# A nanobody against an acidic face of a MoaD/ThiS protein

How do you grip a surface that mixes acidic side chains with aromatic ones? Carboxylates are costly to strip of water unless they find new partners, while aromatic rings favor nonpolar company. Our target, a MoaD/ThiS family protein from a Euryarchaeota archaeon, poses both problems where its helices meet its strands. Every structure here is a model, and each gain, loss or lack of change is an estimate from computation, with nothing measured.

The target sequence: MGMNKLKFTLKLFASFREAFGNSSVEYEMPEGSTAGDLVEEVLTTFPSLERFRGHVVVTINKQSVSPEIKVEEGDEVSILPPVSGG

The starting nanobody: QVQLVESGGGLVQAGGSLRLSCAASGAIDNLVAMTWFRQAPGKEREFVAAVFFLRDATTYLPSVKGRFTISRDNAKNTVYLQMSSLKPEDTAVYYCGGLDKNSRPPGGLAAYWGQGTQVTVSS

Here is the predicted structure of the unmutated complex.
């Protein structure tokens, strides 16, 4: 029964938008996935974004969330690099 | 070098279904995603769906959400696009794309491309 996926809208900004080539996509991940799971998938997929590891901002329904927070069906999720320079 | 070969296209009536396949070969160890794009006559190529290999996360063009499903066979280097509830506006050449760790494709989720397979949906 590993067929259940949660579905949400993923908004992509800055370097994340450039890497995906889209500002928004419909995204599906296994049910129970967290904001941290999303970040790990994206950083593993796009090495150019690896420099942001540990500093990526995720919002769910316009509120910043910690990595352990689960994403839920129909959420509006945004992924952004940090705004402060390093 | 990565080679991508699509199959499964054809002619189908509206409301019907097709399953496209894309087999990847060659230097595939660094692939991190495979994608489907399509190009209708007189239009630019547009993103349809992608699967990311780490967690099998999938993404879709909003207009195909709920009708198309991308999936991957872990034992094969093959990705499928199951298309259902097909509409005449889905008529296009469908291209398989691939993205590896070192790729920086302009504006997209593919650095490697297949030759395309035609899908024609008649009313």
């Amino acid at each position: 029964m590993g067929m259940n996926k949660l579905k949400f809208t993923l908004k992509l900004f800055a370097s994340f938008r450039e890497a995906f080539g889209n500002s928004s996509v419909e995204y599906e991940m296994p049910e129970g996935s967290t904001a941290g799971d999303l970040v790990e998938e994206v950083l593993t997929t796009f090495p150019s974004l690896e420099r942001f590891r540990g500093h990526v901002v995720v919002t769910i329904n316009k509120q910043s969330v910690s990595p352990e927070i689960k994403v839920e069906e129909g959420d509006e999720v945004s992924i952004l690099p940090p705004v402060s320079g390093g | 070098q990565v080679q991508l070969v699509e199959s499964g296209g054809g002619l189908v009536q509206a409301g019907g279904s097709l399953r496209l396949s894309c087999a990847a070969s060659g230097a595939i160890d660094n692939l991190v995603a495979m994608t489907w794009f399509r190009q209708a006559p007189g239009k630019e190529r547009e993103f349809v769906a992608a699967v990311f290999f780490l967690r099998d996360a999938t993404t879709y063009l909003p207009s195909v959400k709920g009708r198309f499903t991308i999936s991957r066979d872990n034992a094969k280097n093959t990705v499928y696009l199951q298309m259902s509830s097909l509409k005449p506006e889905d008529t296009a050449v469908y291209y398989c794309g691939g993205l590896d760790k070192n790729s920086r494709p302009p504006g997209g989720l593919a650095a490697y491309w297949g030759q395309g397979t035609q899908v024609t949906v008649s009313s």

Numbering runs sequentially along each chain, without an antibody scheme. At the outset, the binder's CDR2 loop lies across the target's Y27 and E41, and binder residues 58 and 60 pair with a target strand. CDR1 and CDR3 reach toward the target's T45 and F46.

Mutations are always in the binder. Each trial is compared with the parent sequence, meaning the leading design at that moment.

## CDR2 and CDR1 along the target's helix

Trial 1 is A57→K, and it is expected to hurt binding. The alanine nestles against the target's Y27, M29 and E41, whereas the lysine variant cannot be placed reliably on the target. A positive charge near a glutamate sounds attractive, but this spot may lack room for a long side chain.

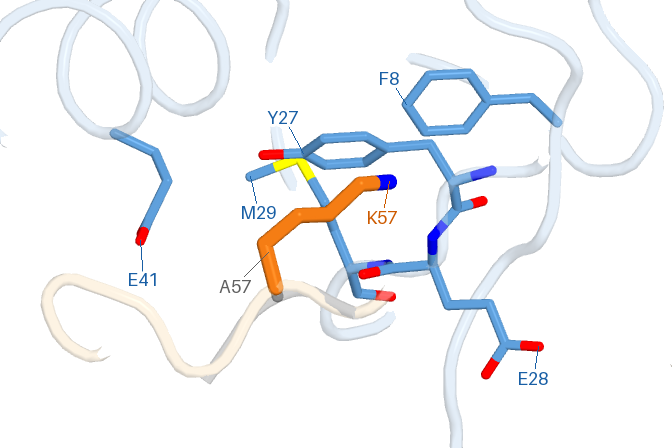
A57→K laid onto the earlier pose near target Y27, E28, M29 and E41, with the old side chain gray, the new one orange and target residues blue. Dashes in these pictures mark polar contacts in a single prediction; the description keeps to bonds found in a majority of the models.

In trial 2, with F52→L and A57→I, computed binding goes down. The binder's F52 has a broad reach, touching target F20, Y27, E41, T45 and F46. Shrinking that ring could leave a gap, and isoleucine could crowd position 57, but with no trustworthy model we cannot separate the two.

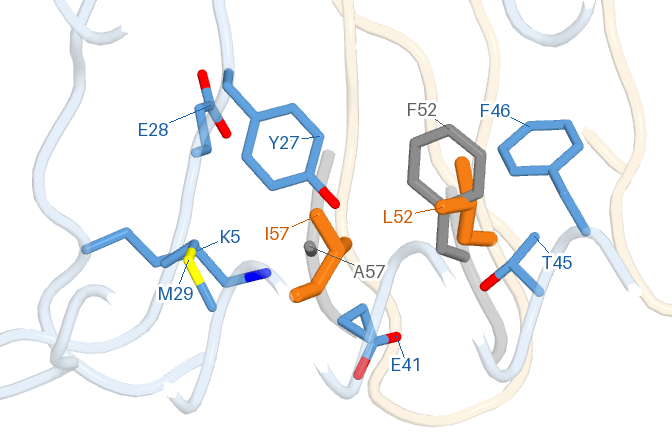
F52→L and A57→I near target Y27, M29, E41, T45 and F46.

Trial 3 combines V32→T with R55→F and scores far above the parent sequence. Threonine keeps valine's contact with target T45 and adds a hydrogen bond to its backbone. Phenylalanine gives up arginine's salt bridge to target D37, yet still lies against D37 and E41 and keeps the backbone hydrogen bond to E41. So that salt bridge appears dispensable, although either mutation could be driving the gain. We carry both forward.

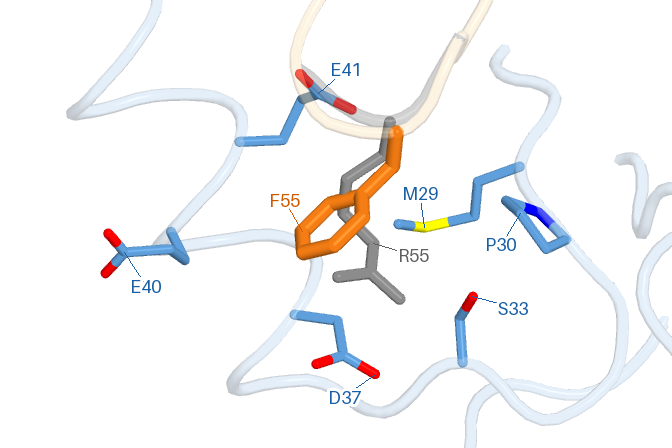
R55→F beside target M29, P30, D37, E40 and E41.

With F55→D in trial 4, predicted affinity is far lower. The ring's contacts with target D37 and E41 give way to an uncertain binding arrangement. Repulsion is a likely reason, since we have put a carboxylate next to two others.

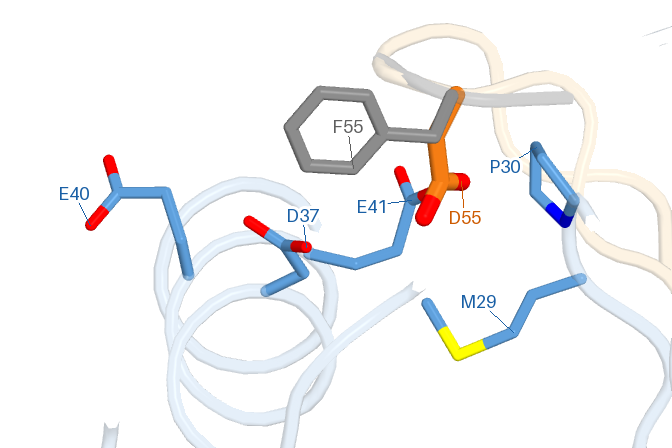
F55→D laid onto the earlier pose, near target D37, E40 and E41.

Trial 5, L54→N with G108→V, is predicted to destabilize the complex severely. The leucine rests against target E40, E41 and T44, while the glycine, over in CDR3, only grazes target E18, A19 and F46. No dependable geometry emerges. Lost nonpolar contact at 54 or added bulk at 108 could be responsible.

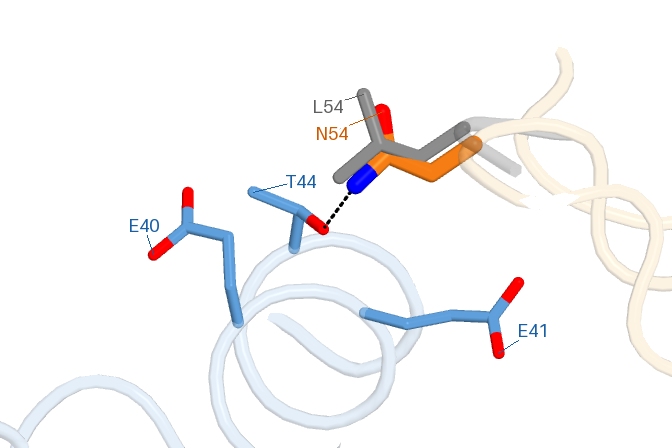
L54→N near target E40, E41 and T44.

Computed binding also drops sharply in trial 6, which pairs A33→L with L54→S. The alanine only brushes target T45, and serine is too short to cover the stretch of helix that leucine does. The variant's placement is unresolved, so we cannot assign the loss to either mutation.

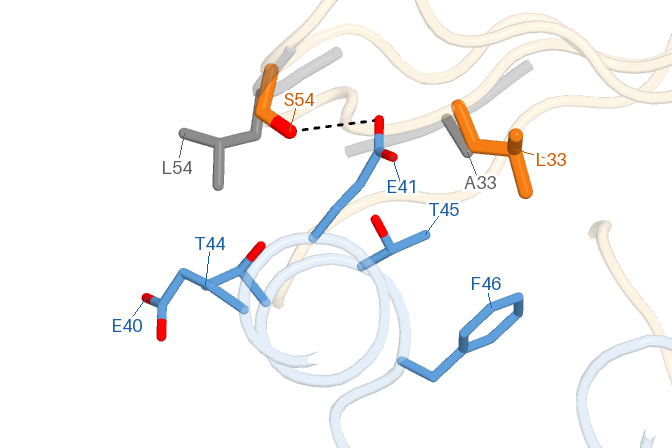
A33→L and L54→S near target E40, E41, T44, T45 and F46.

## The CDR3 rim and the CDR2 center

Trial 7 makes D100→L, which is expected to hurt a great deal. The aspartate has only a glancing contact with target P47, yet its replacement leaves no convincing complex. The contacts do not explain this, though the aspartate might help shape CDR3.

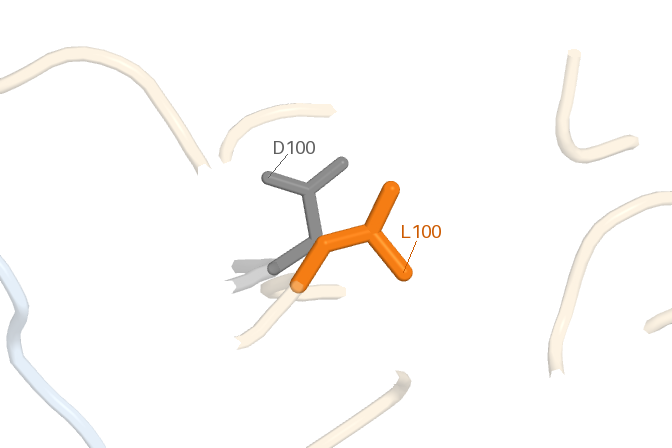
D100→L, with no target residue close enough to be drawn.

F55→I, in trial 8, scores far below the parent sequence. Isoleucine keeps the contacts with target D37 and E41 and even reaches M29 and P30, but the binder's neighboring L54 loses touch with target T44. Perhaps branching close to the backbone shifts the loop. Notice that being hydrophobic is not enough here, and neither is touching more residues.

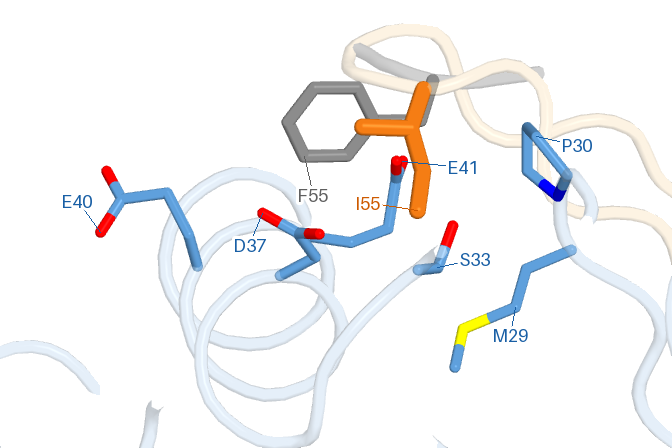
F55→I among target M29, P30, D37, E40 and E41.

For trial 9 we have F52→K and F55→W, and predicted affinity is much lower. Both phenylalanines go, one from the target's aromatic patch and one from beside its D37 and E41, and the binding geometry becomes unclear. Burying lysine among rings is probably costly, so this says little about tryptophan alone.

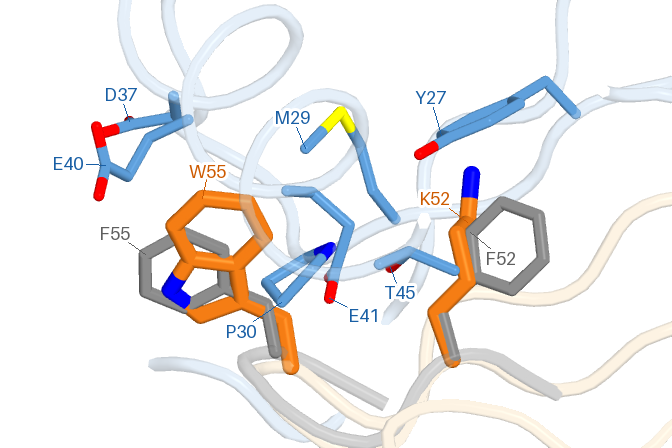
F52→K and F55→W laid onto the earlier pose, near target Y27, M29, D37, E41 and T45.

Trial 10 returns to A57→K, now alongside the binder's T32 and F55, and computed binding goes down steeply. Alanine here touches target Y27 and E41, and lysine again yields no credible arrangement. The same direction in two backgrounds strengthens the suspicion that space is tight.

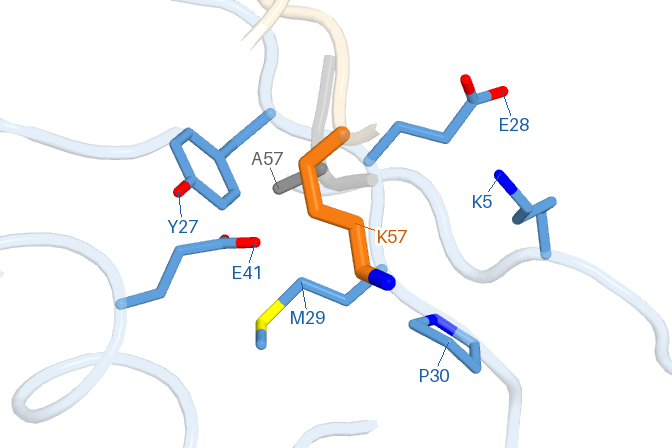
A57→K near target K5, Y27, M29 and E41.

The pair in trial 11, L54→V and G108→S, is predicted to destabilize the complex greatly. Valine is nonpolar but has less reach than leucine toward target E40, E41 and T44, and serine adds a side chain near target E18 and A19. We get no reliable model. Each replacement of L54 so far has come with a second mutation, so the case for leucine is suggestive only.

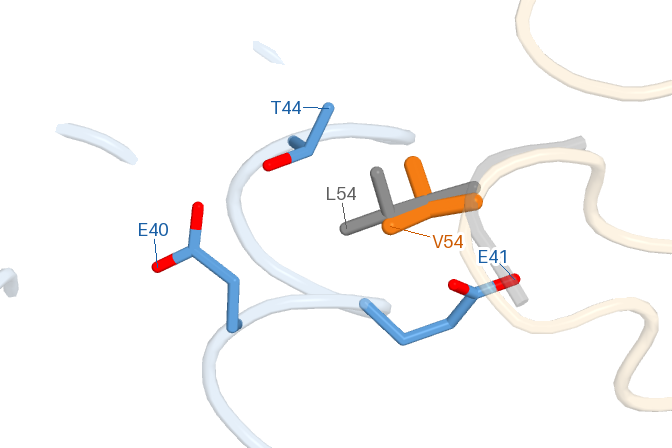
L54→V near target E40, E41 and T44.

In trial 12, R104→W scores well below the parent sequence, a large loss. Both side chains lie against target P47 and S48, so the contacts offer no clear explanation. Arginine's charge or flexibility may suit this rim better than a rigid indole.

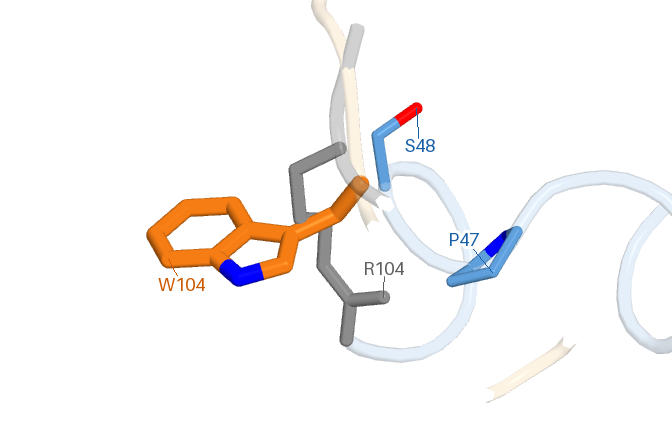
R104→W beside target P47 and S48.

## The strand edge and the surrounding loops

Trial 13 brings D29→S and D56→G, together expected to help. Binder position 29 has no lasting target contact before or after, and position 56 keeps its backbone hydrogen bond to target K5. Removing two negative charges may ease the approach to an acidic surface, or glycine may relax the CDR2 turn. Both mutations join the parent sequence.

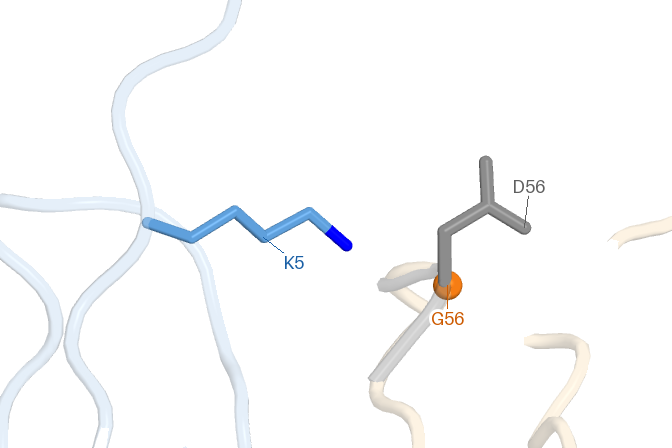
D56→G next to target K5.

Predicted affinity is lower in trial 14, with F53→Y and T58→Y. Either ring at 53 only skims target E41. Tyrosine at 58 preserves the backbone pairing with target E28 but loses threonine's additional hydrogen bond to it. Elsewhere, the binder's A57 loses contact with target E41, while its G56 gains a backbone hydrogen bond to E41 and its P62 meets target V25. These exchanges apparently do not pay off, though we cannot single out one cause.

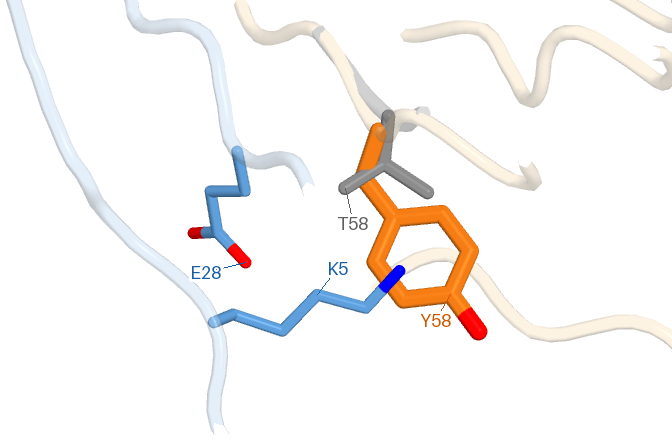
T58→Y near target K5 and E28.

Trial 15, G108→K, is expected to hurt badly. Glycine sits lightly against target E18 and A19, and lysine makes no persistent contact, despite the nearby glutamate. CDR3 may need glycine's small size or backbone freedom, which would also fit the two earlier pairs that changed this position.

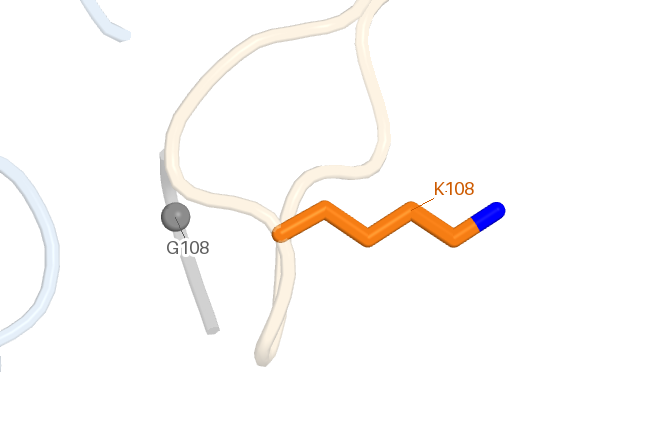
G108→K with the old binder laid onto the new pose, and no target residue close enough to be drawn.

With A57→S in trial 16, computed binding goes up. Serine keeps the contact with target Y27, touches M29 and forms a hydrogen bond to E41. The gain comes even though the binder's L54 loses its backbone hydrogen bond to E41 and its F55 loses contact with target E40. A small hydroxyl can plausibly satisfy the glutamate where lysine and isoleucine would be cramped. The serine is carried forward.

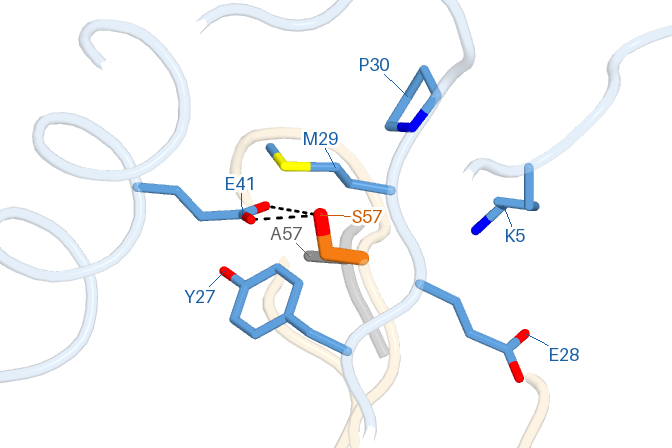
A57→S among target Y27, E28, M29 and E41.

Trial 17 couples T32→V with G108→P and scores below the parent sequence. Valine still touches target T45 but cannot make the hydrogen bond to its backbone. Proline gains firmer contact with target E18, while probably stiffening CDR3. The result fits a useful hydroxyl at 32, a useful glycine at 108, or both.

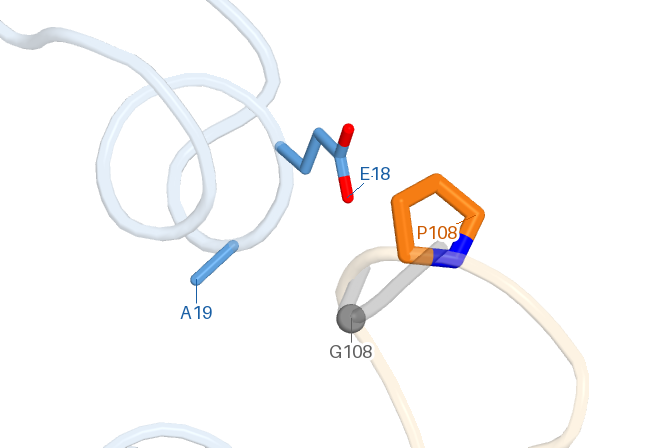
G108→P near target E18 and A19.

## What this surface asks of a binder

The best design overall comes from trial 16 and carries D29→S, V32→T, R55→F, D56→G and A57→S. Its predicted affinity is far higher than the starting nanobody's, and its interface is modelled with confidence.

Its sequence: QVQLVESGGGLVQAGGSLRLSCAASGAISNLTAMTWFRQAPGKEREFVAAVFFLFGSTTYLPSVKGRFTISRDNAKNTVYLQMSSLKPEDTAVYYCGGLDKNSRPPGGLAAYWGQGTQVTVSS

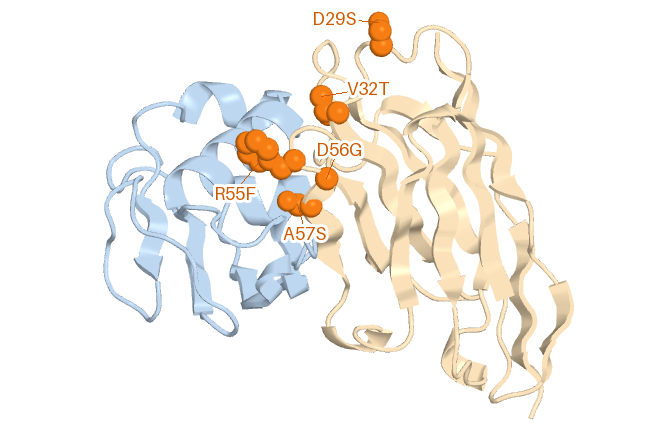
The whole final complex, with the target pale blue, the binder pale orange and the side chains that differ from the start as orange spheres.

The predictions favor an interface centered on CDR2, with uncharged side chains around the target's E41. The clearest preferences are for phenylalanine at binder position 55, against target P30, D37 and E41, and for a small hydrogen-bonding serine at 57. With less direct evidence, they favor F52 on the target's aromatic patch, L54 along its helix, and T32 bonded to the backbone of its T45.

Around that center, the favored design keeps backbone pairing from binder T58 and Y60 to target E28 and E26, and a salt bridge from binder K65 to target E26. It sheds the aspartates at binder positions 29 and 56, a benefit seen only jointly. In CDR3 it retains D100, G108 and R104, whose arginine hydrogen bonds to the backbone of target P47.

The models argue against aspartate or isoleucine at 55, bulk at 57, and large hydrophobic replacements at 100 or 104. They also warn against adding lysine simply because the target is acidic: at 57 and 108, fit seems to matter more than an opposite charge.